# A minibinder on the helical face of an integron-associated effector binding domain

The binder covered a largely helical face of its target, a bacterial protein with an integron-associated effector binding domain. On this face, charged side chains lay alongside aromatic and small nonpolar ones. All structures and effects on binding described here were computed, not measured.

Target sequence: MEKEVYILASVRTNNFTDDALQDKIRAVWHTAREKNDGGMLYGIYHDYESDYRGDYTLSVATTSPISDDVIALPQATYTTYITSAPHIFDTWESIWQRESEGSINRAYTIDFERYLEDGRVEIFVAFK

Starting binder, 64 residues: SKEEKLKQLKELSKEFNNMVDWHIDAIIDLIKRGASGAALRQALSDLEEMIDIFANKFKRILSQ

Folding the sequences together gives this model.
């Protein structure tokens, strides 16, 4: 797993209050894929306003050093969830439900998704 | 209500169209990069599964 990746596009949004959420997610990924030259893609969630109900930044990044916008992935303790593209949102909803029940205690530093060539998506959630 | 059902359909339609475009962009990227036949088959299977998920969501709204 890479210690740092290169941001291709970023967007600020909110999963619960931003009417443009789906347009923003589609656009940021589209822009990033247009720029990427073969590196592995990451979805990175950072600059959280608060918990999962607050504003956050989604950055789409690559392992290819083709941008000057470098982000370090923290040496944190992560819980890793294995999912696939059609189930990414359901996986996050399950995480939010467990969090709301007190079952996990998230750090809200940086969380990220790794998009593997075989179709797996690995979601890394930082905890305290 | 009828107004709530219509609002839900319009919102779901927008979400569906954006997700279709997201999956197609991913497939196009795989093709441009010369991805394996296995990777392409998996991406197509993911698109099919996403379509089935949304079909069930539409059915649920219409059955209210």
């Amino acid at each position: 797993m890479e210690k740092e990746v290169y941001i291709l596009a970023s967007v600020r949004t909110n999963n619960f209050t931003d009417d443009a959420l789906q347009d923003k997610i589609r656009a940021v990924w589209h822009t990033a894929r247009e720029k990427n030259d073969g590196g592995m893609l990451y979805g990175i969630y950072h600059d959280y306003e608060s918990d999962y109900r607050g504003d956050y930044t989604l950055s789409v990044a690559t392992t290819s050093p083709i941008s000057d916008d470098v982000i370090a992935l923290p040496q944190a303790t992560y819980t890793t969830y294995i999912t696939s593209a059609p189930h990414i949102f359901d996986t996050w909803e399950s995480i939010w439900q467990r969090e709301s029940e007190g079952s996990i205690n998230r750090a809200y530093t940086i969380d990220f998704e790794r998009y593997l060539e075989d179709g797996r998506v690995e979601i890394f959630v930082a905890f305290k | 209500s009828k107004e709530e059902k219509l609002k839900q359909l319009k919102e779901l339609s927008k979400e569906f169209n954006n997700m279709v475009d997201w999956h197609i962009d991913a497939i196009i990227d795989l093709i441009k990069r010369g991805a394996s036949g296995a990777a392409l088959r998996q991406a197509l299977s993911d698109l099919e599964e996403m379509i089935d998920i949304f079909a069930n969501k539409f059915k649920r709204i219409l059955s209210q």

At the start, helix 1 of the binder set W22 against the target's W29, A85 and Y115. The binder's K14, D21 and D29 formed salt bridges with the target's D23, R26 and R33, respectively. From helix 2, D46 and E49 rested on the target's P86. Each design was made from the current lead, the best binder up to that point, and compared with it. Mutations always refer to the binder.

## Contacts along the two helices

In the design combining N18S, A39E, E49V and M50R, the predicted interaction with the target was greatly weakened. The binder could not be placed with confidence. Its N18 had hydrogen-bonded to the target's D23 and lain against Q22 and R26, while its E49 had hydrogen-bonded to the target's H87. Serine is shorter than asparagine, and a valine side chain cannot hydrogen-bond. The new charges may also have been unwelcome, with binder position 39 near the target's E117 and position 50 near its nonpolar P86. No single mutation could be blamed, and the starting binder remained the lead.

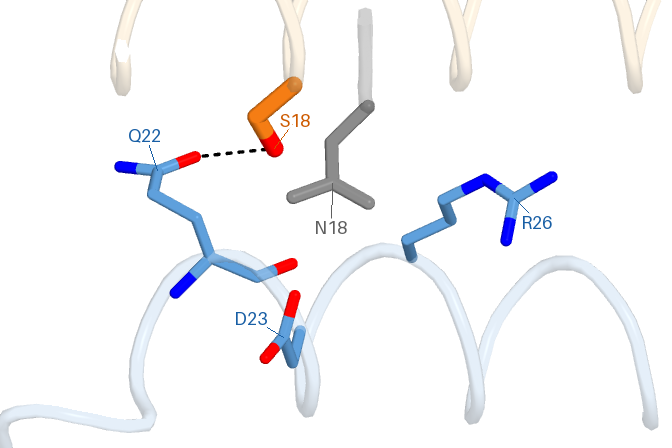
N18S beside the target's Q22, D23 and R26, with the old side chain in gray, the new one in orange and target residues in blue. Only one of the repeated predictions is pictured each time, with dashes for its possible hydrogen bonds; some don't hold up in repeat predictions, and the text doesn't count them.

H23L with R33Q left the binder's modelled hold on the target looser than that of the current lead. On helix 1, H23 had fitted against the target's A85 and P86, whereas leucine only grazed A85. Glutamine at binder position 33 kept arginine's contact with the target's G38. The binder's M50 settled onto the target's P86, but its E15 left the target's Q22. Poorer coverage of A85 and the missing positive charge were both possible causes, and neither mutation was kept.

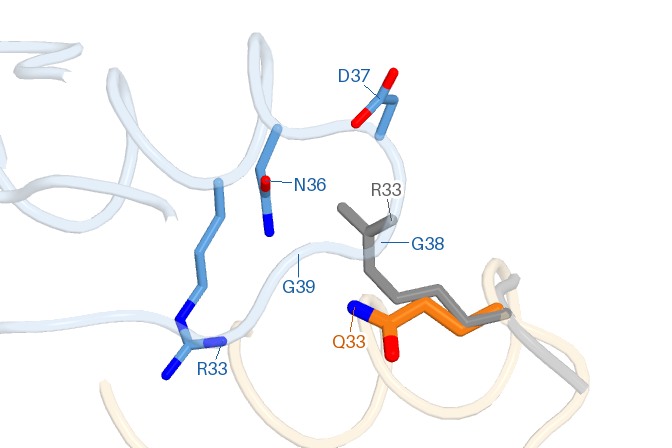
R33Q with the target's R33, N36, D37, G38 and G39.

Given L30A, the binder was predicted to bind the target better. Neither leucine nor alanine at this helix 1 position made a lasting contact with the target, but the binder's nearby R33 gained a salt bridge to the target's E117. The effect was probably indirect, with the smaller side chain perhaps letting the helix settle differently. This design became the current lead.

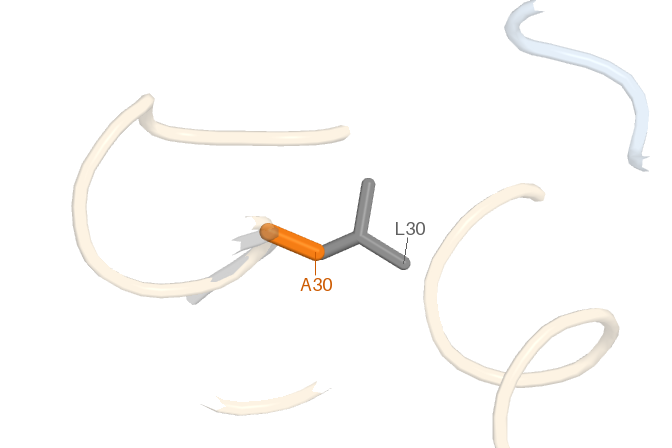
L30A, with no target residue close enough to be drawn.

After I53A, the binder showed a loss in predicted affinity relative to the current lead. Isoleucine had reached from helix 2 to the target's P86, and alanine no longer did. A proline ring offers a nonpolar surface, which probably needed a side chain large enough to cover it. I53 was retained.

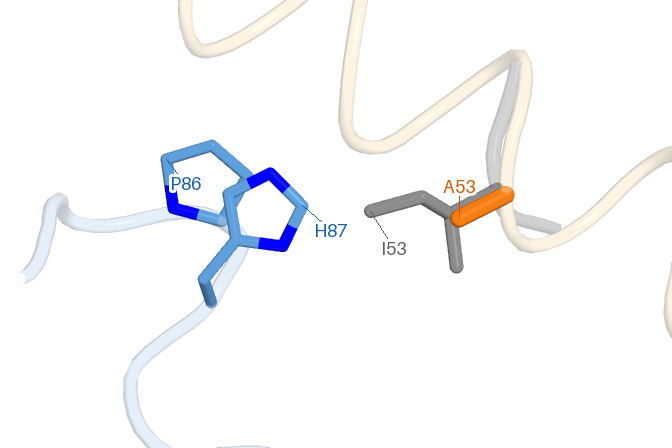
I53A beside the target's P86 and H87.

## The acidic loops and the proline patch

In the D21Q and R33Q design, the computed interaction was much weaker. No reliable bound arrangement emerged. The binder's D21 had lain against the target's R26, and its R33 had paired with the target's E117. Both mutations removed a charge that complemented its neighbour across the interface, but their effects could not be separated. The lead was unchanged.

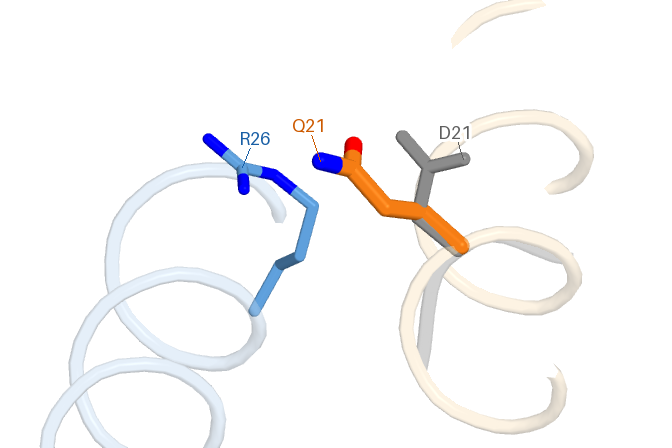
D21Q near the target's R26, with the variant laid onto the earlier design's pose.

R33E alone left the predicted hold far looser than the current lead's. The complex could not be modelled confidently. The mutation replaced the binder's partner for the target's E117 with a negative charge, in a region that also held the target's D37. Repulsion in place of attraction was a plausible explanation, and the design was dropped.

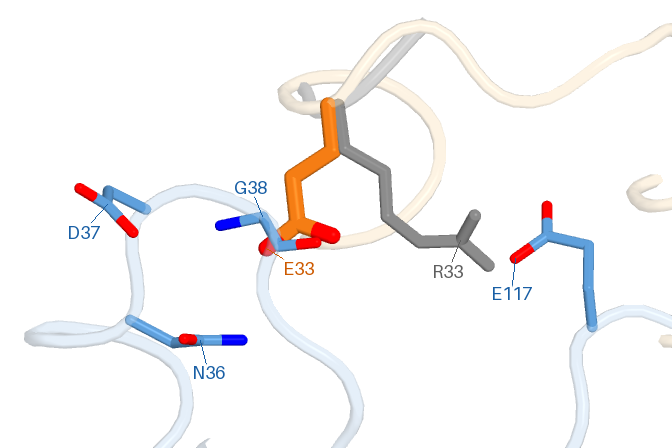
R33E, laid onto the earlier design's pose, with the target's N36, D37, G38 and E117.

With D46E and E49K, the binder was expected to bind much worse. Its position on the target became uncertain. Both original helix 2 residues had rested on the target's P86, and E49 had also contacted and hydrogen-bonded to the target's H87. D46E only lengthened an acid, while E49K reversed a charge and removed a hydrogen-bond acceptor. The latter was the more drastic change, though it was not tested alone. Neither was carried forward.

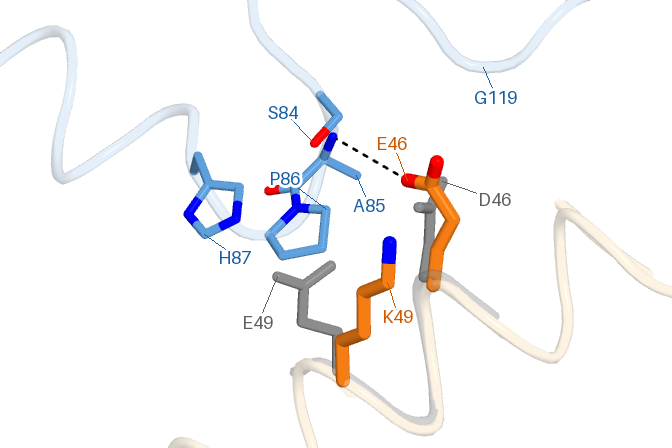
D46E and E49K with the target's S84, A85, P86, H87 and G119.

After R33N, predicted affinity fell far below that of the current lead. Again, no dependable complex was obtained. Asparagine is neutral, so charge repulsion could not explain this loss. Together with R33E, it suggested that the binder needed arginine's positive charge, its reach, or both, to engage the target's acidic loops around E117 and D37. Arginine stayed.

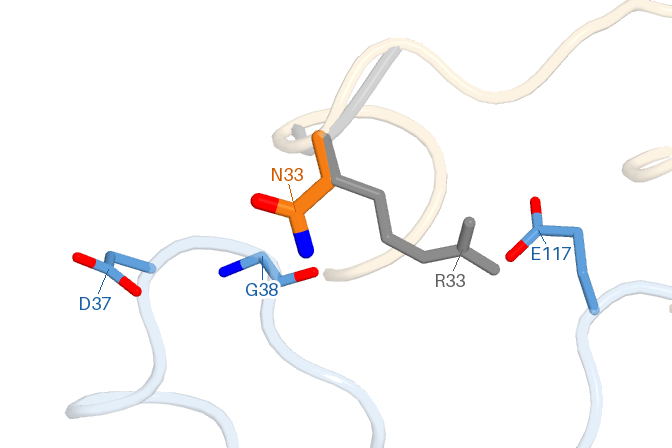
R33N, laid onto the earlier design's pose, near the target's D37, G38 and E117.

## The middle of helix 1 and its helix 2 neighbours

In the design carrying D21P and A39L, the modelled interaction was greatly weakened. Proline still touched the target's R26, but the binder's K14 lost its salt bridge to the target's D23, and its D25 lost both contact and hydrogen bonding with the target's H30. Proline lacks the backbone NH that a helix needs, so a distortion of helix 1 could explain losses on both sides of it. Meanwhile, the binder's A39 had sat against the target's E117, whereas leucine only brushed E117 and G119. The pair was discarded.

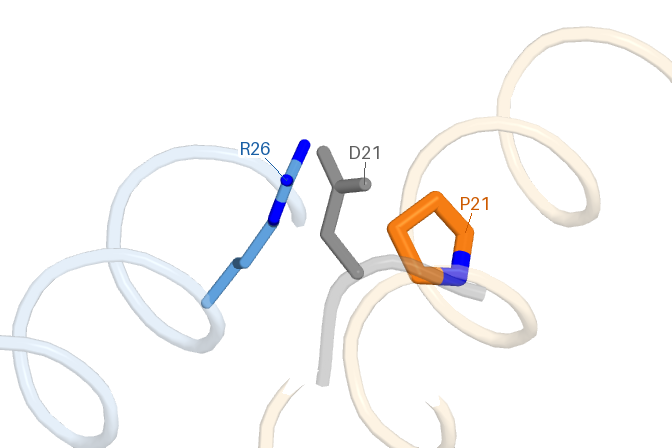
D21P next to the target's R26.

K14R, N18Q, Q42P and D46N together left the computed hold far looser than the current lead's. The binder adopted a different pose. Its positions 14 and 18 lost their bonds to the target's D23, and position 42 lost its light contact with the target's D118 and G119. The binder's N46 lay on the target's Y81 instead of P86, hydrogen-bonding to T79 and the backbone of T80. Longer side chains at 14 and 18, or a proline in helix 2, may have unsettled the original fit. The new bonds evidently did not compensate, and the lead stood.

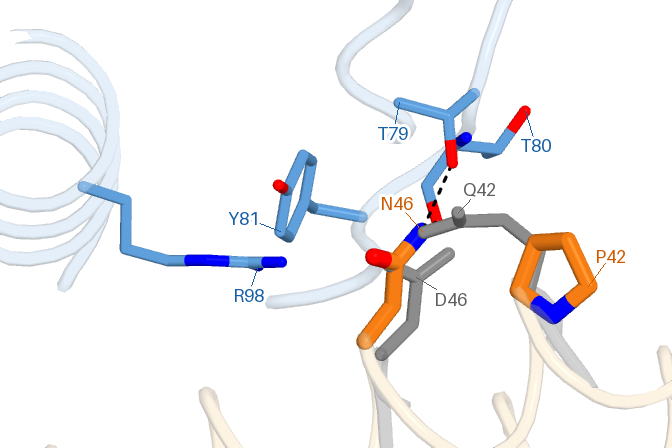
D46N and Q42P with the target's T79, T80, Y81 and R98, the old binder laid onto the new pose.

Given D46W and E49S, the binder was predicted to bind much worse. It found no convincing position on the target. Tryptophan may have been too bulky where aspartate had met the target's P86, and serine was probably too short to replace glutamate's hydrogen bond to the target's H87. Either could have been responsible, and neither was kept.

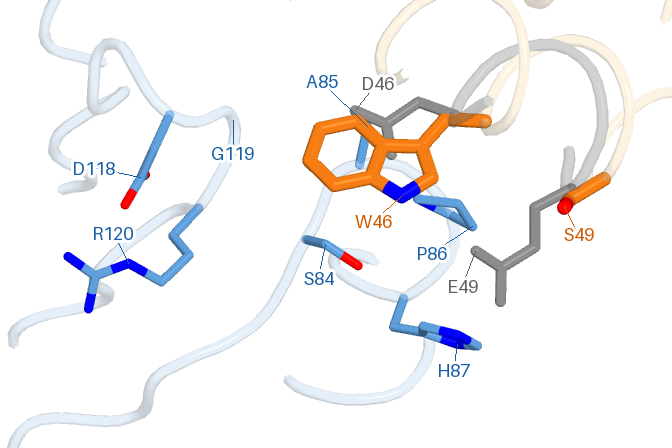
D46W and E49S among the target's S84, A85, P86, H87, D118, G119 and R120.

After K14R, D21Q, W22I and A26W, the binder showed a large loss in predicted affinity. Its W22 had covered the target's W29, A85 and Y115, whereas isoleucine lay against the target's R26. The new tryptophan at binder position 26 took over A85 and Y115 and leaned on the target's R33, but did not pick up W29. The binder's Q21 still met the target's R26, while its R14 merely skimmed D19 and Q22, without lysine's bridge to D23. Elsewhere, the binder's K57 gained a salt bridge to the target's D90, and its D25 left the target's H30. Moving the aromatic ring one turn along the helix may have cost the fit, though the other mutations clouded that reading. The lead was unchanged.

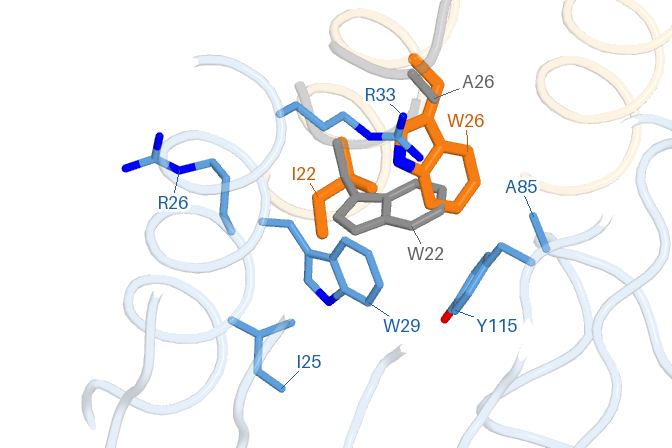
W22I and A26W with the target's I25, R26, W29, R33, A85 and Y115.

## The charged rim and the face of helix 2

In the E15R and D21G design, the predicted interaction was strengthened. Arginine kept glutamate's contact with the target's Q22, extended onto F89 and formed a salt bridge with E93. Its long stem and positive tip suited an aromatic ring beside an acid. Glycine hardly reached the target's R26, which now formed a salt bridge with the binder's D25. The binder's K32 also paired with the target's E34, and its Q42 settled on the target's D118. In exchange, the binder's N18 left the target's R26, and its D25 parted from the target's H30. Neither mutation was tested alone, and both entered the new lead.

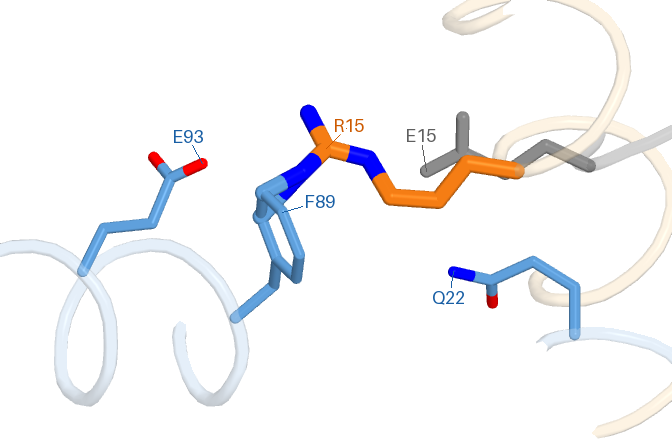
E15R with the target's Q22, F89 and E93.

D29A, A39V, M50F and D52E together left the modelled hold tighter than the current lead's. The contacts explained little of this. Alanine lay against the target's R33 as aspartate had, and phenylalanine replaced methionine on the target's P86. Binder positions 39 and 52 had no persistent target contact before or after, while the binder's N18 fitted more closely against the target's D23. An aromatic ring can stack well on proline, and alanine favors a helix, but neither effect was isolated. All four mutations were carried forward.

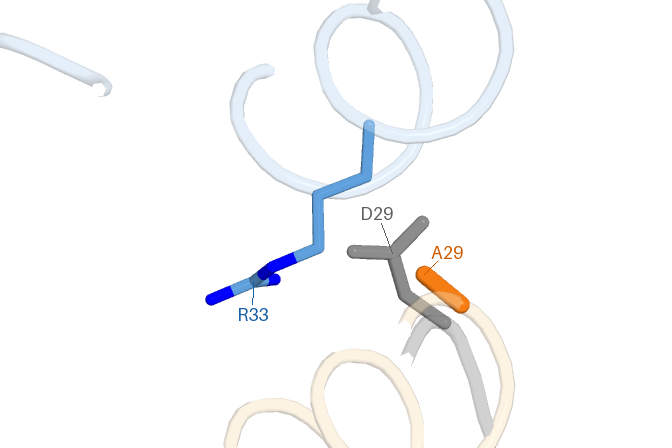
D29A beside the target's R33.

With D46Q, the binder was expected to bind about as well as the current lead. Glutamine kept the contact with the target's P86 and added a hydrogen bond to the backbone of the target's G119, while the binder's Q42 lost its contact with that glycine. The gain and loss may have cancelled. A negative charge at binder position 46 appeared dispensable, but the lead kept D46.

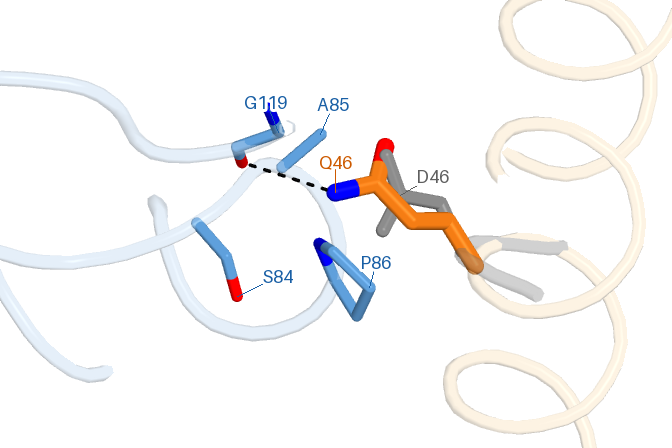
D46Q near the target's S84, A85, P86 and G119.

After L40T, predicted affinity was about level with the current lead's. Neither side chain at this helix 2 position engaged the target consistently, which probably explained why a smaller, more polar residue was tolerated. The mutation was not adopted.

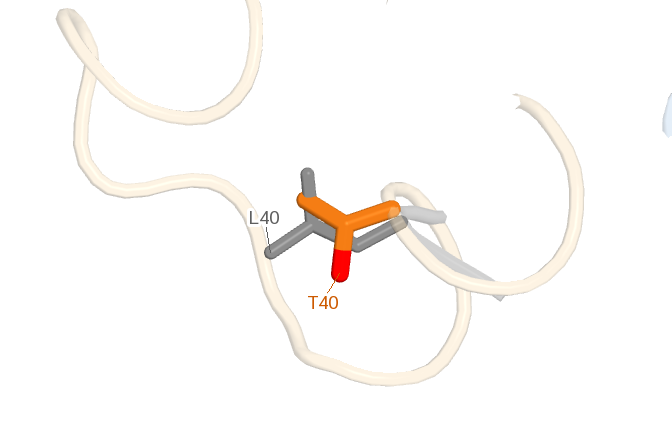
L40T, with no target residue near enough to be shown.

In the design combining R15I, M19L, F50M and K57D, the computed interaction was greatly weakened. No trustworthy placement remained. R15I removed the binder's salt bridge to the target's E93, and K57D put an acid opposite the target's D90, formerly lysine's partner. M19L and F50M altered the side chains covering the target's F89 and P86. Since methionine at binder position 50 had served in earlier leads, the charge changes seemed likelier causes, though none was isolated. The lead stood.

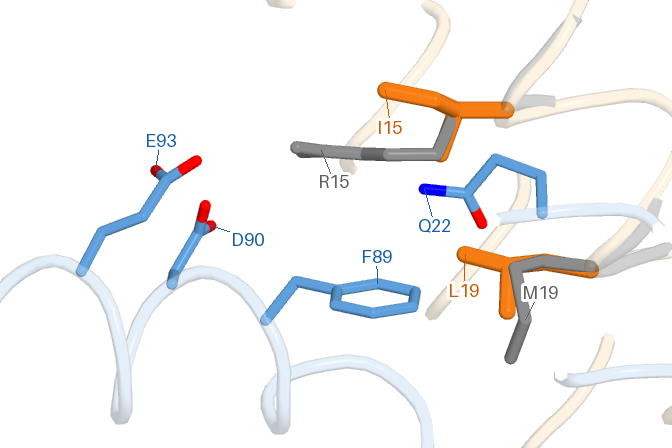
R15I and M19L, laid onto the earlier design's pose, with the target's Q22, F89, D90 and E93.

## The interface as a whole

The best design carried E15R, D21G, D29A, L30A, A39V, M50F and D52E. It was predicted to bind far better than the starting binder, with a confidently modelled interface.

Final binder: SKEEKLKQLKELSKRFNNMVGWHIDAIIAAIKRGASGAVLRQALSDLEEFIEIFANKFKRILSQ

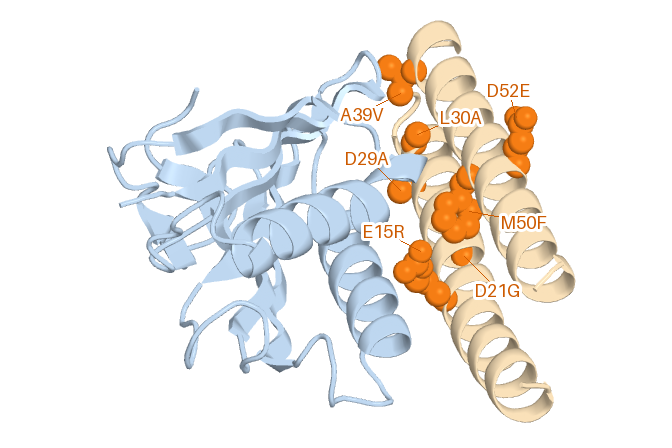
The final complex, with the target in pale blue, the binder in pale orange and side chains that differ from the start as orange spheres.

The predictions favored a nonpolar centre. The binder's W22 covered the target's W29, A85 and Y115, its M19 lay on F89, and its F50 and I53 covered P86. Of these, the need for a sizeable side chain at position 53 had the most direct support.

Around that centre, they favored positive side chains facing the target's acids: the binder's K14 at D23, R15 at E93, K32 at E34 and K57 at D90. Single mutations strongly supported arginine at binder position 33, although in the final complex it lay against the target's D37 instead of bridging to E117. The binder's D25 answered the target's R26, and its N18 and E49 hydrogen-bonded to the target's D23 and H87. Alanine was preferred over leucine at binder position 30, position 46 accepted aspartate or glutamine, and designs lacking acids at 21 and 29 could do well.

The predictions argued against shrinking the binder's I53 to alanine or replacing its R33 with an acidic or short neutral residue. On the evidence of combined mutations only, they also disfavored replacing its E49, moving its tryptophan, putting proline in either helix, or setting an acid opposite the target's D90.